The target is a phage-related protein from Xanthomonadaceae, possibly a single domain of it.

Target sequence: MPMTAQKVVAFRLTDAAAKRLMSKIADNSANVIFTEHAVKQMKKRKITRTQVIDCLKKGRIVESPFLDRYGMWKVTVERYSCGETIGCGVAIDNSRIRNIVITAFRASRS

Starting minibinder: NLDLLIFMAEVLKEQYVGQRDELMKKLANADGEVSKKKIRDLIELVREQYEEIMRVLYKEMGKEMEKMANQ

Computed backbone of the complex, before any changes:
Amino acid sequence: MPMTAQKVVAFRLTDAAAKRLMSKIADNSANVIFTEHAVKQMKKRKITRTQVIDCLKKGRIVESPFLDRYGMWKVTVERYSCGETIGCGVAIDNSRIRNIVITAFRASRS
Amino acid sequence: NLDLLIFMAEVLKEQYVGQRDELMKKLANADGEVSKKKIRDLIELVREQYEEIMRVLYKEMGKEMEKMANQ
């Protein structure tokens, strides 16, 4: 990210603020959008939508939010439950008020 | 959806005010015009980026209010 010469991102969102937004948006599952890539990963890795939504609501941020060039806050969250940790790569969309799940993975497999 | 937009706007404003206030403290303590100019430029950049985000959010809020008024 410091390698991009096109834009300096000065306005930042804290981990705590990102969790508040992500959790509030996820209260209505209609505002949680899964990309085709995320759906494929979930099927392959046997991760359910319920597990992902739980991760969005209760997870811990492991990669701090970064504002991308499209105005979305990119963040990574993980949730430990029942001996396993799942994680999600998420874009929080300011313009349409959605959590876009880009990736879904099992952290214990790394 | 209006409630979510208002909540998001409140969170973003809290973040902006906090960052602005922190930078203004740094400006007050800065020595020399070069350092002060750098901090003033950063304050302006943070404000510009915040306002760009809020412009989009306010537009969405306006759409929601118009939709509710036409029901």
């Amino acid at each position: 990210m410091p390698m991009t010469a096109q834009k300096v991102v000065a306005f930042r969102l804290t981990d705590a603020a990102a969790k508040r937004l992500m959790s509030k948006i996820a209260d209505n599952s209609a505002n949680v959008i899964f990309t085709e890539h995320a759906v494929k990963q979930m099927k392959k890795r046997k991760i359910t939508r319920t597990q992902v939504i739980d991760c969005l609501k209760k997870g811990r941020i492991v990669e701090s939010p970064f504002l991308d060039r499209y105005g979305m806050w990119k963040v990574t969250v993980e949730r430990y439950s029942c001996g396993e940790t799942i994680g999600c790569g998420v874009a929080i969309d300011n313009s349409r008020i959605r959590n876009i799940v880009i990736t879904a993975f099992r952290a214990s497999r790394s | 959806n209006l409630d979510l937009l208002i909540f998001m706007a409140e969170v973003l404003k809290e973040q902006y005010v906090g960052q602005r206030d922190e930078l203004m403290k740094k400006l007050a303590n800065a020595d020399g015009e070069v350092s002060k100019k750098k901090i003033r430029d950063l304050i302006e950049l943070v404000r510009e980026q915040y306002e760009e985000i809020m412009r989009v959010l306010y537009k969405e809020m306006g759409k929601e209010m118009e939709k509710m008024a036409n029901q």

Every structure and binding outcome here is computed, not measured in an experiment.

## Variant 1: M8L

M8, on the binder's first helix, rests against target L21 and I97. Replacing it with leucine is predicted to be damaging. Leucine keeps both partners and adds target I25 and N94, so lost contacts don't explain the result. Its branched shape may simply fit less comfortably than flexible methionine. The starting design remains the running best.

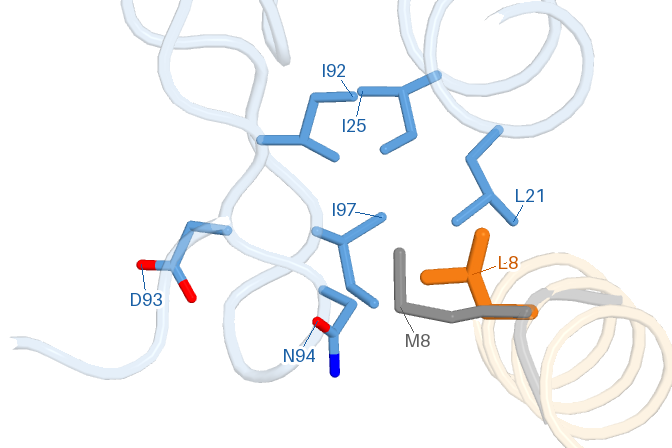
M8L near target L21, I25, N94 and I97, with the old side chain in gray, the new one in orange and target residues in blue. These views use one predicted model apiece and draw its polar contacts as dashes; some don't hold up in repeat predictions, and the text doesn't count them.

## Variant 2: L4F and Y16A

Binder L4 lies against target K24, I25 and I97, while binder Y16 touches target F11. Together, the mutations are predicted to be strongly damaging. Both positions keep their partners, although binder Q15 loses target L13. Crowding at position 4 or reduced bulk at position 16 could be responsible, and the pair can't separate these.

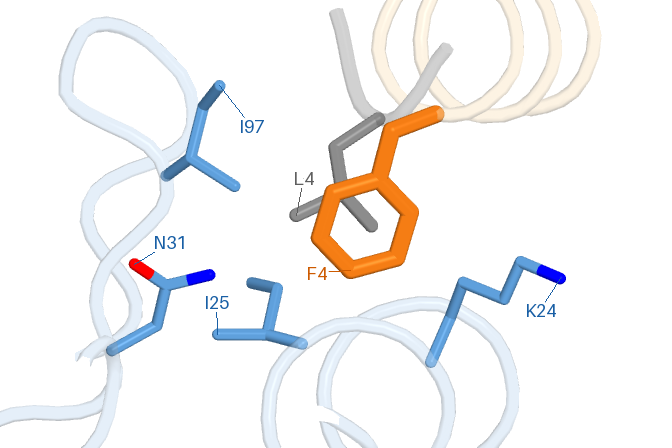
L4F beside target K24, I25 and I97.

## Variant 3: F7R and E60H

The ring of binder F7 covers target R20, L21 and K24, and E60, on the binder's second helix, touches target S95. This pair is predicted to be damaging. H60 still reaches S95, but R7 gives up the ring's packing and puts a positive charge near K24. Binder Q49 also stops packing against target A10. Repulsion and lost packing at position 7 are plausible causes.

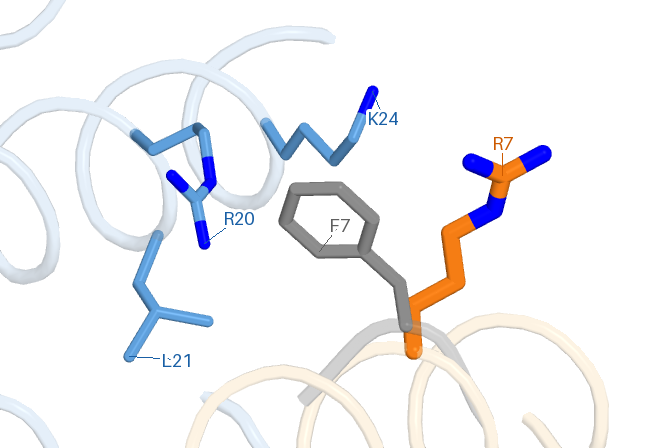
F7R with target R20, L21 and K24.

## Variant 4: N1L and V56Y

Binder N1 has no persistent target partner, whereas binder V56 sits against target S95. The prediction for mutating both is strongly damaging. L1 finds no partner either and Y56 still touches S95, so the contacts offer no explanation. Tyrosine may be too bulky beside this target loop.

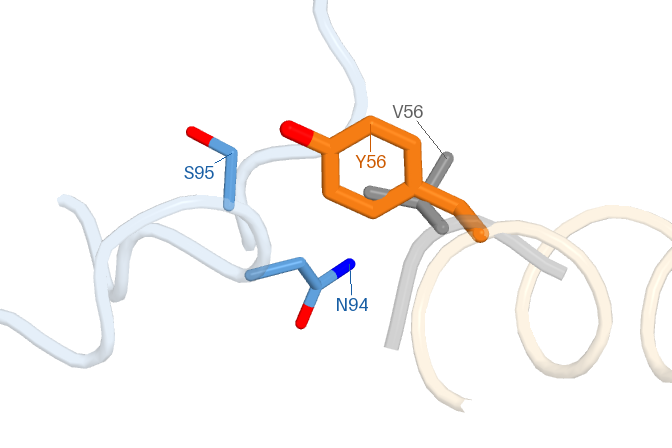
V56Y next to target N94 and S95.

## Variant 5: M8F and I53Q

Binder M8 contacts target L21 and I97, and binder I53 contacts target F11 and N94. The combination is predicted to be advantageous, and both mutations are carried forward in the new running best.

F8 keeps methionine's partners and also reaches target I92 and N94. Q53 lies against target F11 and L67 and hydrogen-bonds to target W73 and N94, while binder L57 gains contact with N94. The ring probably fills a largely hydrophobic patch more fully, and the glutamine amide offers polar interactions that isoleucine cannot. This variant alone doesn't tell us how to divide the credit.

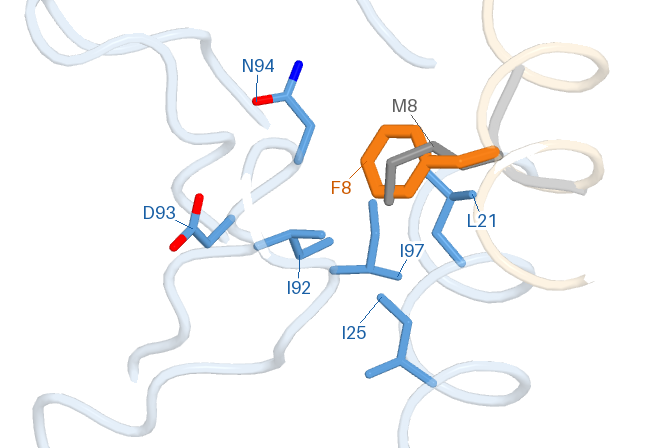
M8F among target L21, I92, N94 and I97.

## Variant 6: L12Y and E14G

Binder L12 touches target F11, and binder E14 forms a salt bridge with target R20. Changing both is predicted to be damaging. Y12 adds contact with target L13 and hydrogen bonds to target W73 and N94, but binder Q53 loses its own bond to W73 and its contact with target L67. G14 drops the salt bridge. Tyrosine may be competing with Q53, and glycine may also destabilize the helix.

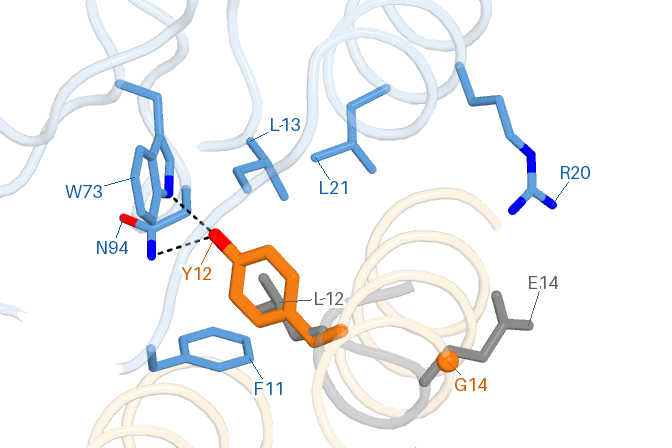
L12Y and E14G with target F11, L13, R20, W73 and N94.

## Variant 7: L45S

In the running best, L45 leans on target A10. Serine here is predicted to be tolerated, with essentially no change, and is not carried forward. It only grazes A10, which suggests that the leucine contact contributes little.

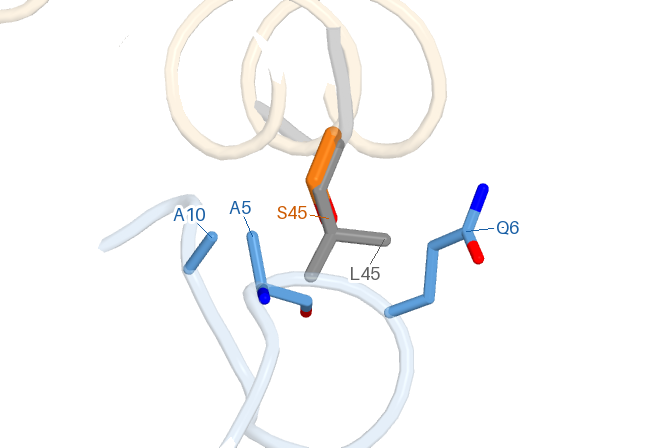
L45S near target A5, Q6 and A10.

## Variant 8: F8L and Y16F

Binder F8 sits among target L21, I92, N94 and I97, while binder Y16 now only brushes target F11. These mutations are predicted to be damaging. F16 keeps the same faint contact, but L8 trades I92 and N94 for target I25. Binder Q15 also loses a hydrogen bond to target T14. Poorer filling at position 8 seems the likelier cause, consistent with leucine's showing in variant 1.

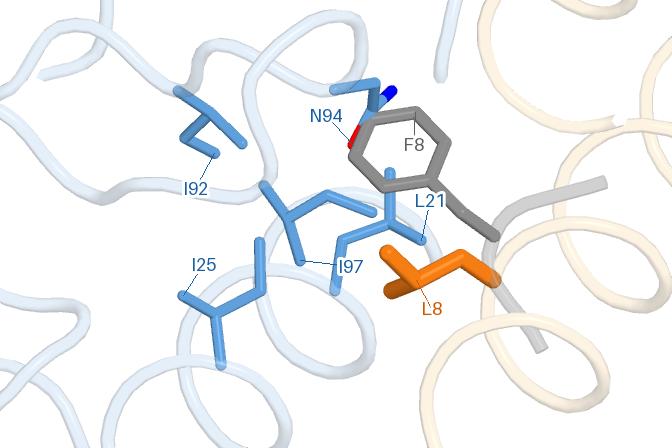
F8L amid target L21, I25, I92, N94 and I97.

## Variant 9: Q49F and V56M

Binder Q49 hydrogen-bonds to the backbone of target A10 and F11, and binder V56 rests on target N94 and S95. The predicted effect is strongly damaging. F49 touches target F11 and L67, but its ring cannot replace those hydrogen bonds. M56 hardly reaches N94, and binder Q53 loses its bond to target W73. The exposed target backbone probably needs a polar partner, though V56M may share the blame.

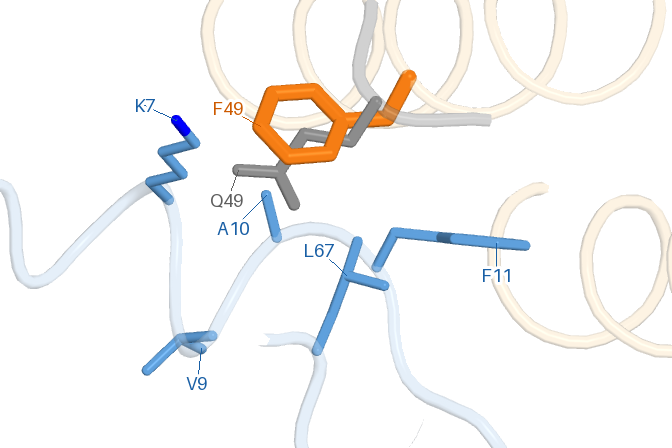
Q49F beside target V9, A10, F11 and L67.

## Variant 10: L4R and Q53R

Binder L4 contacts target K24 and I97. Binder Q53 touches target F11 and L67 and bonds to target W73 and N94. Arginine at both positions is predicted to be strongly damaging. The binder can no longer be placed reliably, so no new contacts can be described. A positive charge near K24 and an oversized side chain at position 53 are both reasonable suspects.

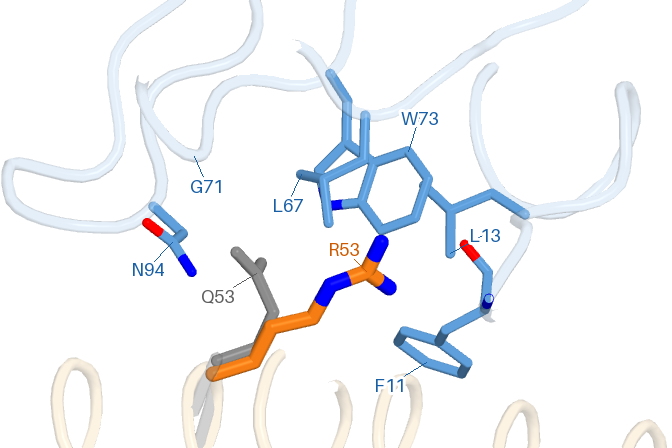
Q53R, with the variant laid onto the earlier design's pose, near target F11, L67, W73 and N94.

## Variant 11: Q19E and Q53S

Binder Q19 lies against target F11 and R12 and bonds to the R12 backbone, while binder Q53 bridges target W73 and N94. This variant is predicted to be strongly damaging. E19 makes a salt bridge with R12, but the binder shifts, and S53 bonds to the backbone of target V9 instead. Binder F8 loses target I92, and binder L12 and Q15 lose target F11. One new salt bridge apparently cannot make up for the wider rearrangement.

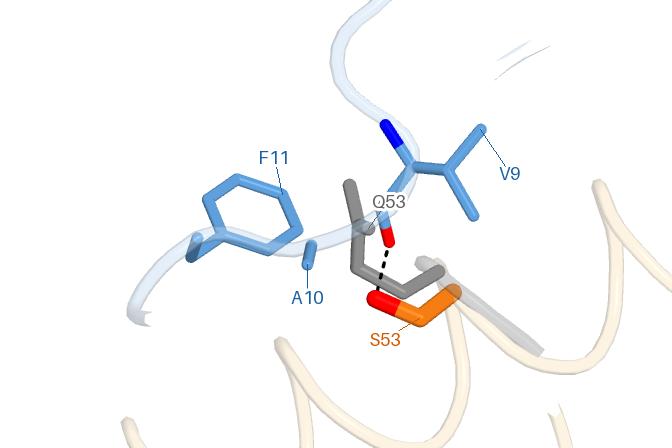
Q53S, with the old binder laid onto the new pose, near target V9, A10 and F11.

## Variant 12: Q15Y and Q53M

Binder Q15 touches target F11, L13 and A17 and bonds to both the backbone and side chain of target T14. Binder Q53 supplies the bonds to target W73 and N94. Replacing the two glutamines is predicted to be strongly damaging. Y15 merely rests on T14, and M53 touches F11 and W73 without hydrogen bonding. Binder Q19 loses target R12 too. Packing alone seems a poor substitute for these amides.

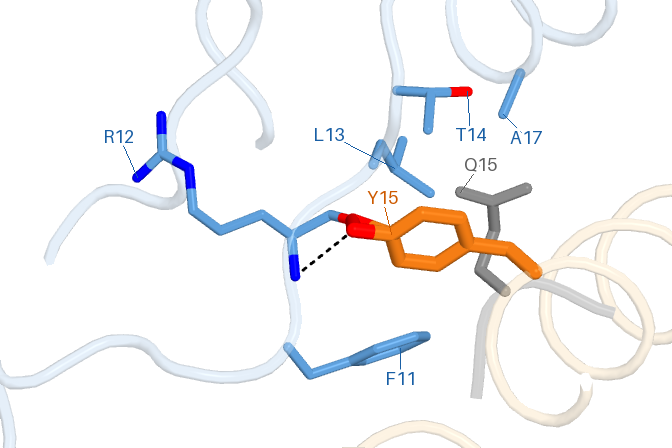
Q15Y with target F11, L13, T14 and A17.

## Variant 13: K13R

Binder K13 makes no lasting contact with the target. The swap is predicted to be tolerated, leaving the running best unchanged. Arginine finds no partner either, and preserving the charge away from the interface presumably alters little.

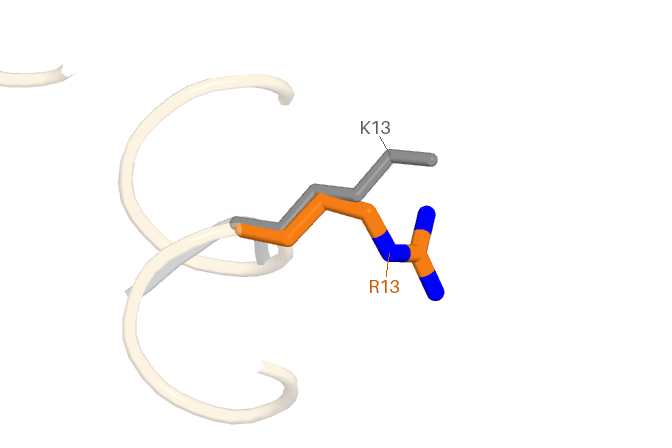
K13R, with no target residue close enough to be drawn.

## Variant 14: F7Y and Q19R

Binder F7 covers target R20, L21 and K24, and binder Q19 engages target F11 and R12. The two mutations are predicted to be strongly damaging. Y7 loses R20. R19 bonds to the backbone of target A10 but brings its charge close to R12. Elsewhere, binder V11 loses target A17 and binder Q53 loses its bond to target W73. As in variant 3, repulsion from a basic target residue may contribute.

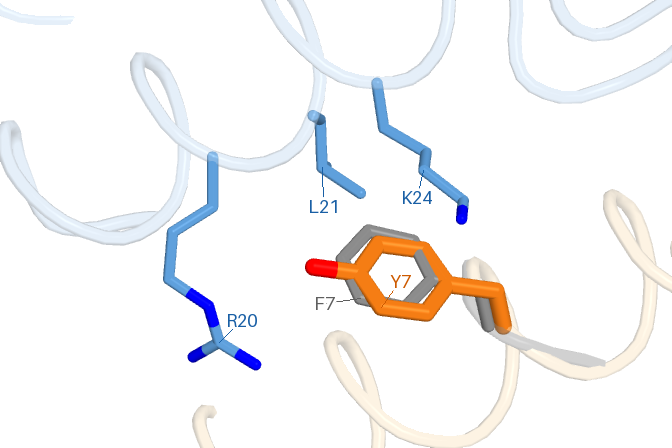
F7Y against target R20, L21 and K24.

## Variant 15: F8M

This mutation restores the original methionine in place of binder F8, which touches target L21, I92, N94 and I97. The reversion is predicted to be damaging. M8 picks up target I25 but loses I92. Because binder Q53 stays in place, this isolates a benefit from phenylalanine. Neither methionine nor leucine reaches I92 in any variant, supporting the idea that the ring fills this patch better.

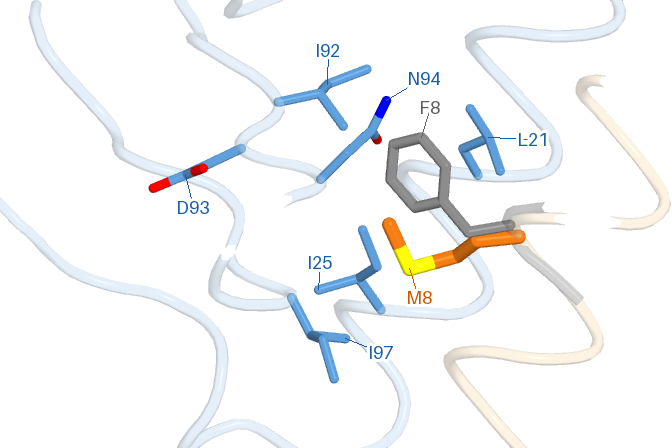
F8M among target L21, I25, I92, N94 and I97.

## Variant 16: L42S

L42, on the binder's second helix, makes only glancing contact with target A10. Serine is predicted to be strongly advantageous, and this variant becomes the running best.

S42 sits against target V9 and hydrogen-bonds to its backbone. Binder D41 now touches target V8, and binder Q49 gains packing with target F11 and L67. The smaller side chain probably lets the target's N-terminal loop settle closer, while the hydroxyl gives its backbone a partner. The same substitution changes little at position 45, where it makes no such bond.

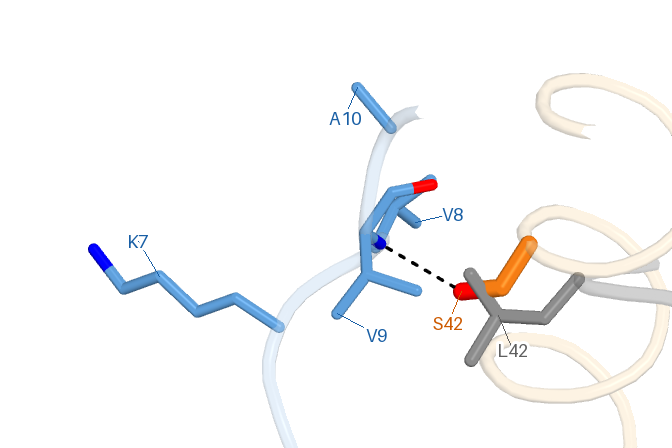
L42S alongside target K7, V8, V9 and A10.

## Variant 17: K38F

Binder K38 skims target A5, Q6 and V8. Phenylalanine is predicted to be tolerated, with no clear gain, so lysine stays. F38 makes fuller contact with target Q6, K7 and V8. Extra packing this near the target's N terminus may be worth little because the segment could be flexible.

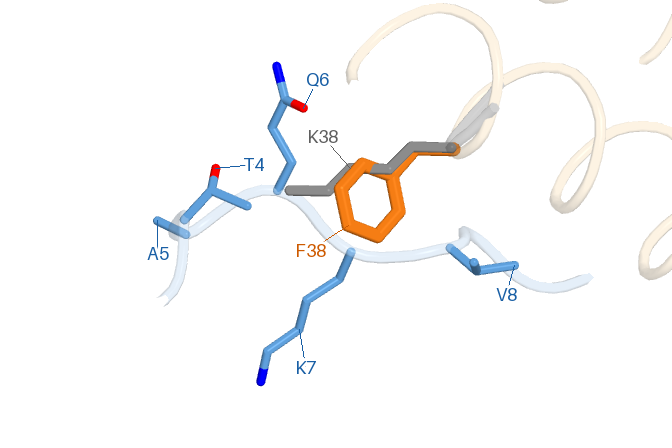
K38F near target A5, Q6, K7 and V8.

## Variant 18: Q15F and V46M

Binder Q15 bonds to target T14 and touches target F11, L13 and A17, while binder V46 lies against target A10 and F11. In combination, the mutations are predicted to be strongly damaging. F15 touches target T14, A16 and A17 without hydrogen bonds, and M46 keeps only F11. Binder Q49 also loses its packing with target F11 and L67. As in variant 12, losing the T14 bonds is a likely contributor, though neither variant changes Q15 alone.

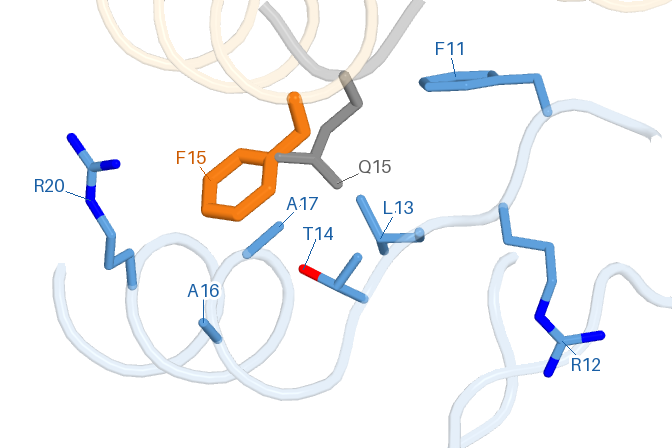
Q15F with target F11, L13, T14, A16 and A17.

## The overall best design

Variant 16 is the overall best, carrying M8F, L42S and I53Q. Together they are predicted to be strongly advantageous over the start, and the interface is modelled with confidence.

Final sequence: NLDLLIFFAEVLKEQYVGQRDELMKKLANADGEVSKKKIRDSIELVREQYEEQMRVLYKEMGKEMEKMANQ

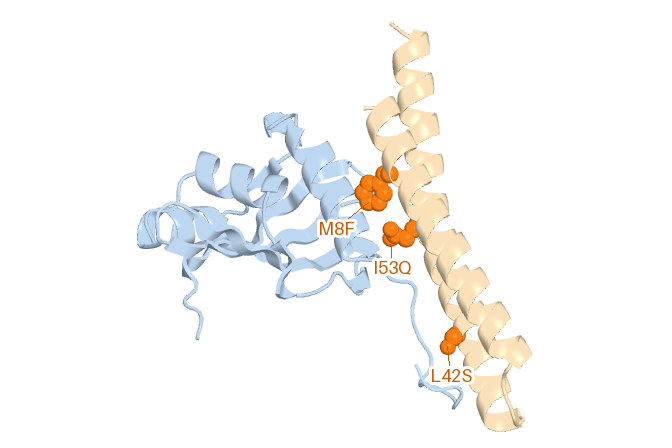
The whole final complex, with the target in pale blue, the binder in pale orange and side chains that differ from the start as orange spheres.

## What this target wants

The predictions favor a hydrophobic face on the binder's first helix, where L4, L5, F7, F8 and V11 cover the region around target L21 and I97. The clearest preference is at position 8, where phenylalanine does better than methionine, and methionine better than leucine.

Along the target's loops, they favor neutral hydrogen-bonding side chains. In the final model, binder S42, Q49, Q19 and Q15 bond to the backbone of target V9, F11, R12 and T14, respectively. Binder Q53 bonds to target W73, N94 and the G71 backbone. Serine at 42 is supported by a single mutation, whereas the case for each glutamine rests on paired ones. Around these bonds, binder L12, Y16, V46 and Y50 surround target F11, binder E14 pairs with target R20, and binder V56 meets target N94 and S95.

The predictions argue against positive charges near target R12 or K24, hydrophobic replacements for the bonding glutamines, and larger residues at binder positions 4 and 56, although all of these warnings come from double mutants. Binder positions 13, 38 and 45 accept the substitutions tried, with no predicted gain.